Tuning a helical minibinder against glycine cleavage system H protein

A surface that mixes exposed hydrophobic side chains with carboxylates poses an awkward chemical problem: a binder has to cover the greasy parts without stripping water from charged groups and leaving them unpaired. The site on the glycine cleavage system H protein of Thiobacillus denitrificans was such a surface, and the starting binder was an 82-residue helical miniprotein. All structures and outcomes here were computed, and none was measured in an experiment.

Target sequence: MSIPADLKYTQSHEWVRAEADGSVTVGITHHAQDLLGDMVFIENPAVGRTLAKGEECAVVESVKAASDVYAPVAGEVIAANGEVESSPESVNQDAYTAWLFKIKPANPADVDALLDAAAYQKVVESEAH

Starting binder: SRVAYLEMKRAQLLNVIELIIGLFREIMDPKPVREAVKVMKEFKRKLQAVTAYEVMAVHREYKAFFKRAMAGQEEREARKRQ

In silico complex, binder last:
């Protein structure tokens, strides 16, 4: 599965899309869902919550693991995807379509500091199977 | 509404716990699985008894247990590979 060239990434396997209105959309990567297995439960952060960079803010649970999702940038949660919470398996179907939540960044430039696809590819390659 | 959201989460968690009990029986060693299933059934009972506003607190307790149970099984499998 190729790593989308138009997204930003984190060391903890979040993907980030910068939106035209300055908000960011957040999900977990294909690699992350592959490591986790079949998704059974997702809890997004509450809309209106203020997040610090790296704060645990969502939970994704599979048949074999439960993992925290970390805020890729500081900001306010402005949307949470109810469809993915109702149907967590959509993350396994297409992780890059199945977004989890949206942030209004406290500092819009913070997105530019995240990993690009090439840098994230190195993260994936550096991890033990 | 908030209560409707939390009732949806309660229903999802009850279904998840039933699914995981079945999967534990398939993957865990016999003695650990009996103890894990007992704990899982207690989480179901607690989840059914609490108010909607307490559902996510019970979920956090369940998540901590689930992580420990899966870590314990992975450790047992790793020792078998040694």
């Amino acid at each position: 599965m190729s790593i989308p060239a138009d997204l930003k990434y984190t060391q903890s396997h979040e993907w980030v899309r910068a939106e035209a209105d300055g908000s960011v959309t957040v999900g977990i990567t294909h690699h992350a869902q592959d490591l986790l297995g079949d998704m059974v439960f997702i809890e997004n952060p509450a809309v209106g919550r203020t997040l610090a960079k790296g704060e645990e803010c969502a939970v994704v649970e599979s048949v074999k693991a439960a993992s925290d999702v970390y805020a890729p940038v500081a900001g306010e949660v402005i949307a949470a995807n109810g469809e993915v919470e109702s149907s967590p398996e959509s993350v396994n179907q297409d992780a890059y379509t199945a977004w989890l939540f949206k942030i209004k960044p406290a500092n819009p430039a913070d997105v530019d500091a995240l990993l690009d696809a090439a840098a994230y590819q190195k993260v994936v390659e550096s991890e033990a199977h | 509404s908030r209560v409707a959201y939390l009732e949806m989460k309660r229903a999802q968690l009850l279904n998840v716990i039933e699914l995981i009990i079945g999967l534990f029986r398939e993957i865990m060693d016999p003695k650990p699985v009996r103890e894990a299933v007992k704990v899982m059934k207690e989480f179901k009972r607690k989840l059914q008894a609490v108010t909607a506003y307490e559902v996510m607190a019970v979920h956090r307790e369940y998540k901590a247990f689930f992580k420990r149970a899966m870590a314990g099984q992975e450790e047992r499998e790793a020792r078998k590979r040694q």

In the starting model, binder helices 1 and 3 met over target F41, a strand residue. Helix 1 reached from target E85 to the loop carrying V63 and K64, while helix 3 lay against target E43, E61, A66 and D68. Each candidate was made from the current lead, the best design so far, and compared with it. All changes were in the binder.

Introducing H59F/K63R was predicted to lower binding sharply. On binder helix 3, H59 had rested against target F41 and hydrogen-bonded to E61, while binder K63 had formed a salt bridge with target D68. The candidate could not be placed reliably on the target. Phenylalanine cannot supply that hydrogen bond, which was a plausible cost, but the effects of the two changes could not be separated.

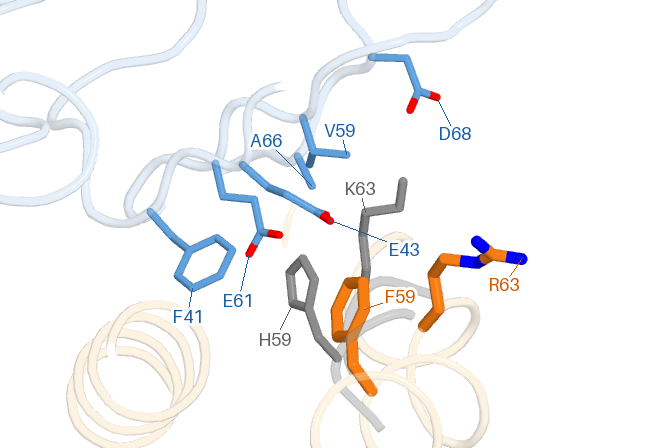
H59F/K63R overlaid on the earlier pose near target F41, E61 and D68, with old side chains in gray, new ones in orange and target residues in blue. These views use one predicted model apiece and draw its polar contacts as dashes; only those that persist from model to model count as bonds in the text.

Of the current lead and the L19I/F66Q candidate, the better predicted binder was the lead, by a wide margin. Binder L19 had only grazed target V40 and V63, whereas binder F66 had covered target K64, A65 and A66. No dependable pose emerged, and trading that ring for a polar amide seemed the likelier cause.

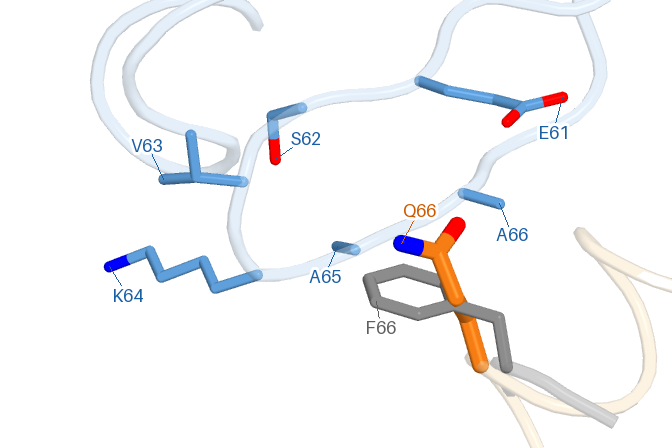
F66Q overlaid on the earlier pose beside target K64, A65 and A66.

Q12M/I20R greatly improved predicted affinity. On binder helix 1, M12 gave up glutamine's hydrogen bond to the target E85 backbone, kept the contact with F41 and added P88. Binder R20 still lay against target V63, as isoleucine had, but also formed a salt bridge with E61 and hydrogen bonds to the backbone of S62, V63 and A65. Arginine plausibly suited this spot because its stem can pack while its charged tip donates hydrogen bonds in several directions. Neither change was tested alone, and both were carried forward in the new lead.

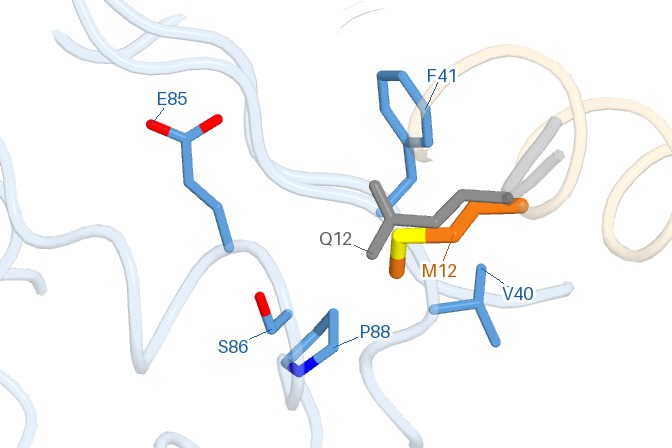
Q12M among target F41, E85 and P88.

For L23F/H59F, the computed result was a large loss of binding relative to the current lead. Binder F23 touched target V63 and K64, as leucine had. Binder F59 lay against target F41 and E61 without histidine's hydrogen bond, and binder M12 lost its contact with target F41. A nonpolar ring against a carboxylate may have been a poor exchange.

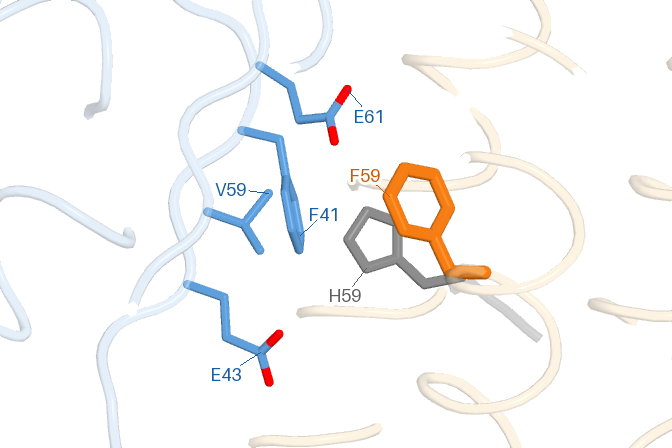
H59F beside target F41, E43, V59 and E61.

With L19M/H59N, the binder was likely far poorer than the current lead. Binder L19 had been in contact with target V63, and binder H59 with target F41 and E61. The new pose was too uncertain to read. Asparagine can hydrogen-bond, but it may have lacked the reach and flat surface of histidine.

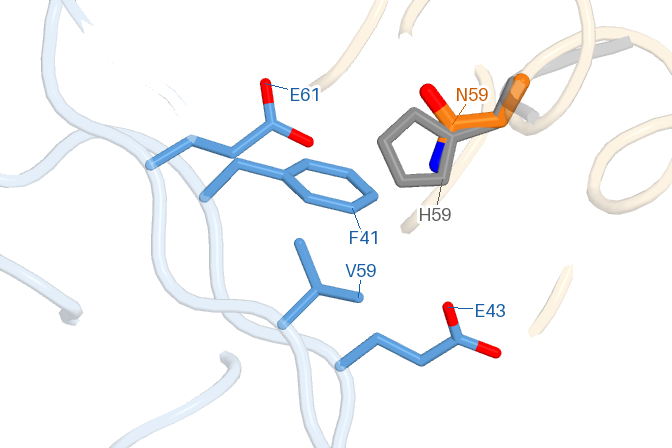
H59N overlaid on the earlier pose near target F41 and E61.

Introducing M12Y/M70W was expected to reduce binding severely. Binder M12 had fitted against target F41 and P88, while binder M70 had hardly reached target K64. Rigid aromatic rings might have fitted less easily than flexible methionines, although there was no trustworthy pose to confirm this.

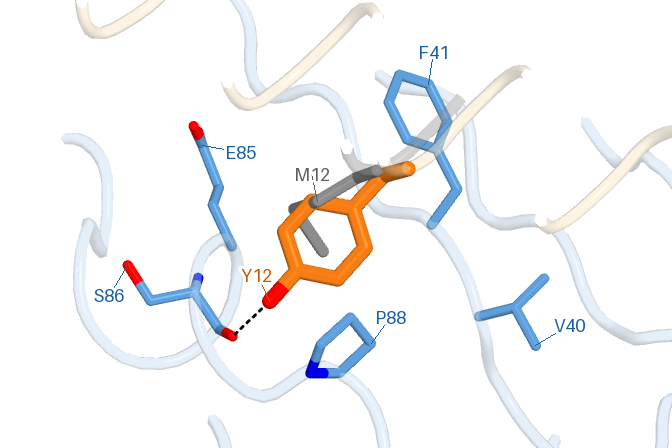
M12Y near target V40, F41 and P88.

Between the current lead and M8L/M70L, the prediction strongly favored the lead. Binder position 8 drew back from target S86, position 70 gained packing against target K64, and binder K9 stopped packing against target E85. These small shifts did not explain so large a loss.

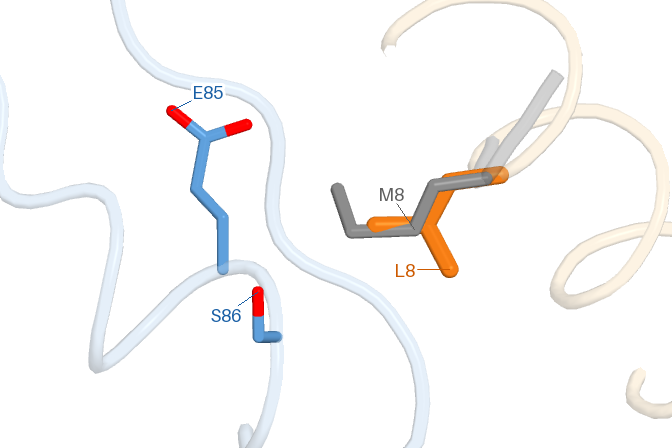
M8L beside target E85 and S86.

M12G/L23F weakened predicted affinity. Binder F23 kept leucine's contacts with target V63 and K64, but binder G12 lost target P88 and only brushed F41. Glycine has no side chain to pack and tends to destabilize helices, either of which could have contributed.

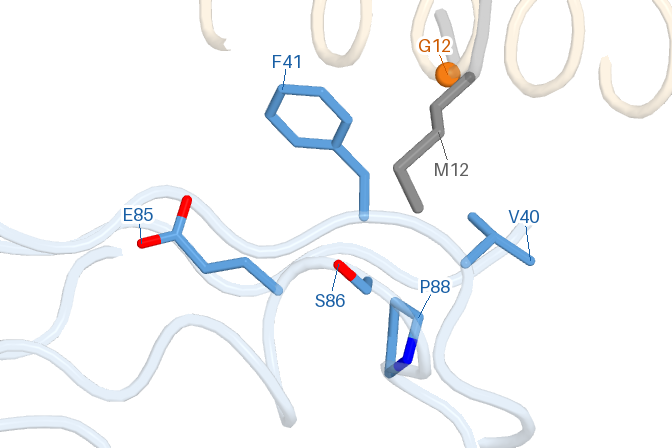
M12G near target F41 and P88.

When binding was modelled for M56K/K67W, it fell far below that of the current lead. Binder M56 had covered target F41 and E43, whereas lysine found no lasting partner, despite the nearby acid. Binder W67 spread beyond lysine's contact with target A66 to E61, K64 and A65, but binder R20 lost its hydrogen bond to the target A65 backbone. Broader contact in one place apparently did not repay the losses elsewhere.

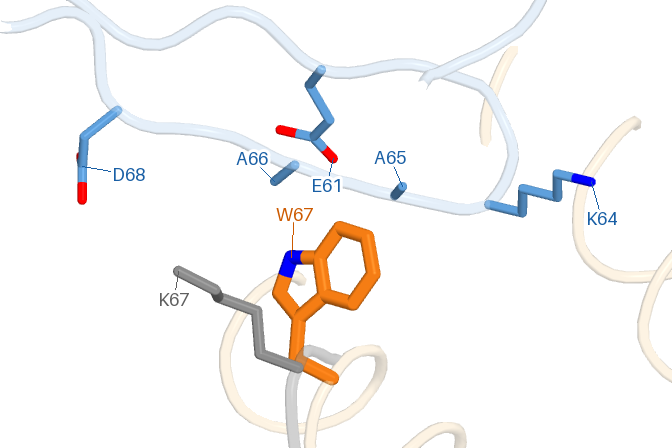
K67W among target E61, K64, A65 and A66.

M12F/H59V likely made a much poorer binder than the current lead. Both original residues had touched target F41, and the candidate had no convincing bound arrangement. Valine is short, favors helices only weakly and cannot hydrogen-bond to target E61 through its side chain, though the new ring at binder position 12 may also have mattered.

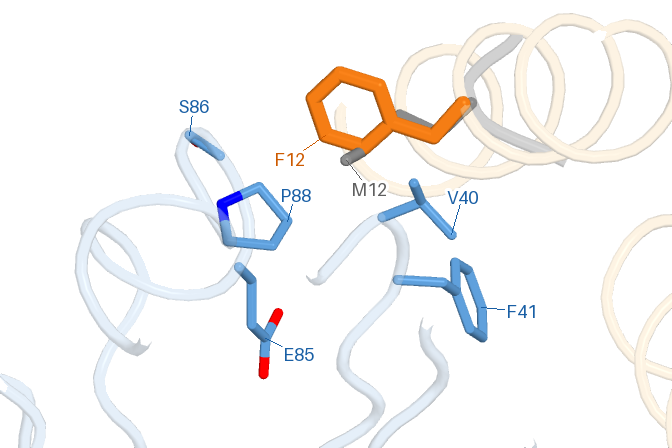
M12F beside target V40, F41 and P88.

Introducing R20T/K63Y lowered predicted binding steeply. The changes removed the positive charges that had paired binder R20 with target E61 and binder K63 with target D68. The complex could not be modelled with confidence, but threonine was probably also too short to reach the target backbone as arginine had.

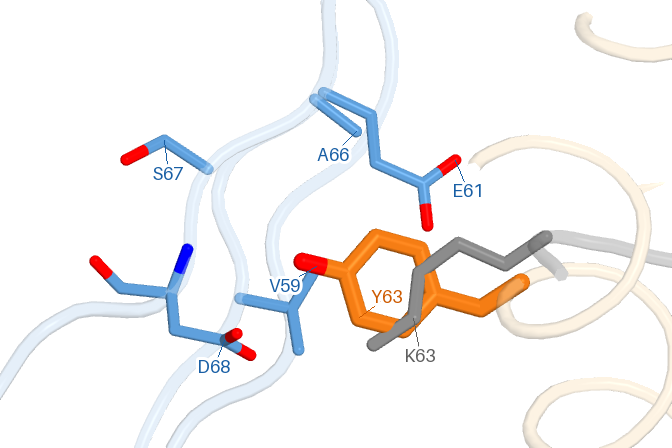
K63Y near target E61, A66 and D68.

Of the current lead and R20D/F66L, the lead was expected to bind far better. Aspartate put a negative charge where binder R20 had met target E61, and leucine replaced the ring that had lain on target K64 and A65. With no reliable pose, charge repulsion remained a reasonable but unproven explanation.

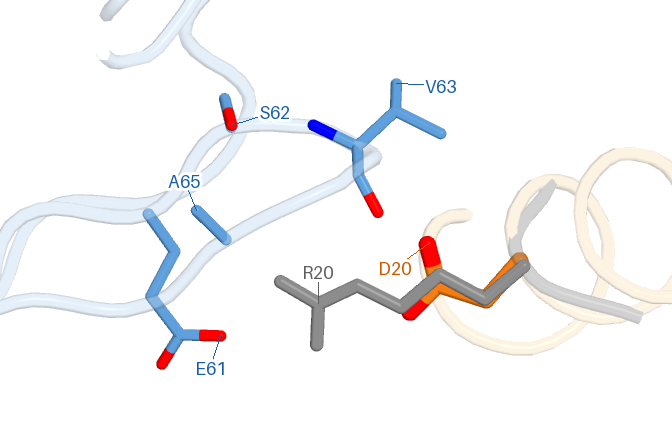
R20D overlaid on the earlier pose beside target E61, S62, V63 and A65.

K9V/F66A greatly weakened computed affinity. Binder K9 had lain across target F41, hydrogen-bonded to the I42 backbone and paired with E85, while binder F66 had covered target K64 and A65. Shortening both side chains presumably loosened separate parts of the interface at once, and no credible pose resulted.

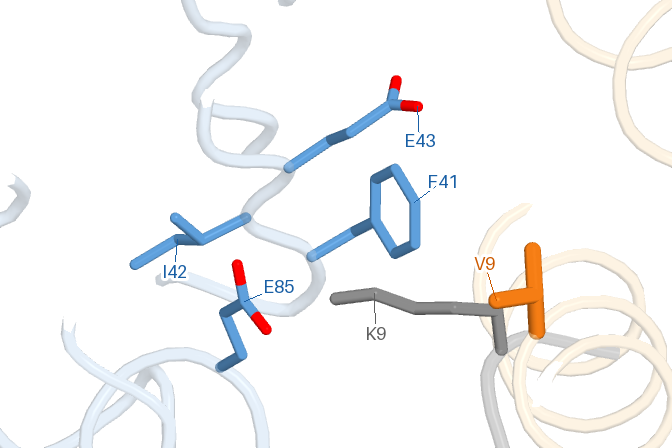
K9V near target F41, I42, E43 and E85.

For M12R/H59R, modelled binding showed a loss relative to the current lead. Binder R12 kept the contacts with target F41 and P88 and added hydrogen bonds to the V40 and S86 backbone. Binder R59 formed salt bridges with target E43 and E61. However, binder R20 lost its bond to target A65, and binder M56 left target F41. The new polar contacts may not have repaid those losses and the cost of removing water from the charges.

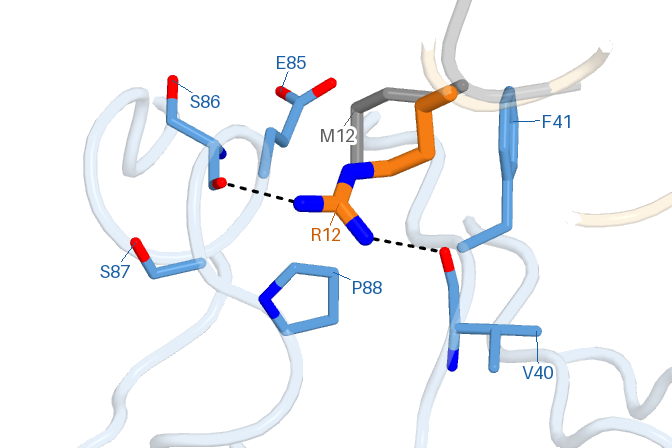
M12R among target V40, F41, S86 and P88.

With R20K/M56Y, the binder was likely much weaker than the current lead. Binder K20 retained the salt bridge to target E61 and the bonds to the S62 and V63 backbone, but missed A65. Binder Y56 kept methionine's partners and added a hydrogen bond to target E85. Meanwhile, binder L19 and L23 both came away from target V63, suggesting a looser hold on the loop.

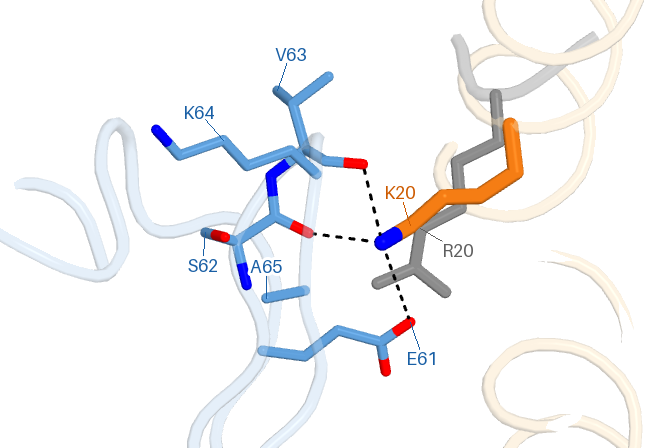
R20K beside target E61, S62, V63 and A65.

Introducing M8R/F66I was predicted to cut binding heavily. Binder M8 had touched target S86, and binder F66 had rested on target K64 and A65. The new contacts could not be established. Like glutamine, leucine and alanine before it, isoleucine may have been a poor substitute for the flat ring, although each came with another change.

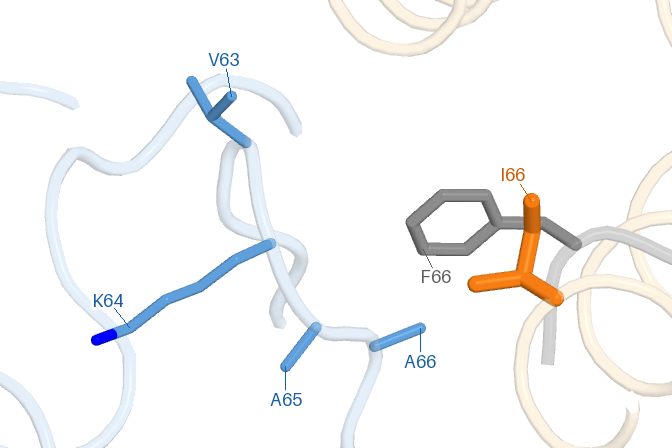
F66I near target K64, A65 and A66.

Of the current lead and Y5K/K63R, the better predicted binder was the candidate. Binder K5 gave up tyrosine's hydrogen bond and packing with target E85 and made no persistent contact. Binder R63 exchanged lysine's salt bridge to target D68 for bridges to E43 and E61, and lay against V59, E61 and A66. Binder R60 also gained a bridge to target E43. This network plausibly outweighed the contacts lost along helix 1, though neither change was isolated. Both were carried forward. K63R had fared badly alongside H59F in the starting design, so its effect may have been masked there or depended on the surrounding residues.

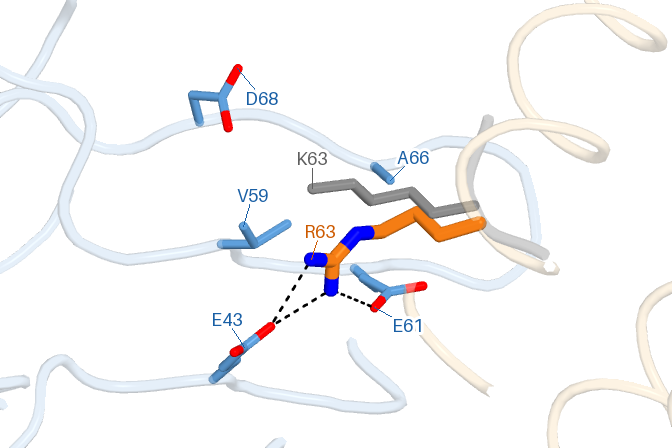
K63R among target E43, V59, E61, A66 and D68.

R20K/R63F weakened predicted affinity by a large margin. Binder K20 kept hydrogen bonds to the target S62 and A65 backbone but lost the bond to V63 and the bridge to E61. Binder F63 packed broadly, from target V59 to D68, yet could not pair with the acids, and the bridge from binder R60 to target E43 disappeared. New polar contacts from binder K9 and Y62 apparently did not compensate.

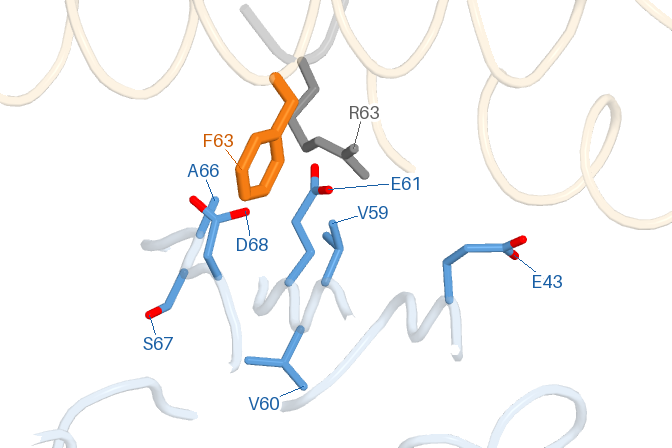
R63F beside target E43, V59, E61 and D68.

The best design overall carried Y5K/Q12M/I20R/K63R. It was predicted to bind far better than the starting design, and its interface was modelled with confidence.

Final binder: SRVAKLEMKRAMLLNVIELRIGLFREIMDPKPVREAVKVMKEFKRKLQAVTAYEVMAVHREYRAFFKRAMAGQEEREARKRQ

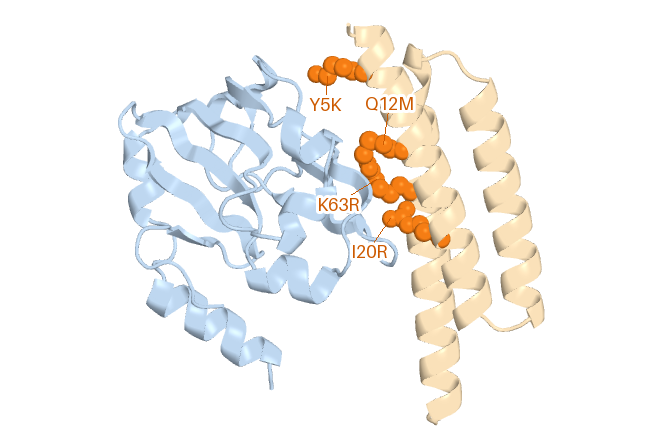
The whole final complex, with the target in pale blue, the binder in pale orange and the side chains changed by Y5K/Q12M/I20R/K63R as orange spheres.

The predictions favored a binder that covered the target's hydrophobic residues while giving its central acids partners. Target F41 was surrounded by binder K9, M12, L13, M56 and H59, with flexible methionine at position 12 also reaching target P88. Binder V16 covered target V40, while binder L19, L23 and the aromatic F66 enclosed the target stretch from V63 to A65. On the polar side, the favored binder residues were arginine at 20 for target E61 and the neighboring backbone, histidine at 59 for a hydrogen bond to target E61, and arginines at 60 and 63 for target E43, with binder R63 also reaching target E61.

Because the changes came in pairs, the warnings for individual positions remained inferences. The predictions disfavored candidates that replaced binder R20, even with lysine, or that gave up K9, M56, H59 or F66. The same held for aromatic rings at binder positions 12, 23 and 63, and for glycine or arginine at 12. Extra bulk and extra salt bridges were not enough in themselves, particularly where the binder's hold on the target loop slipped.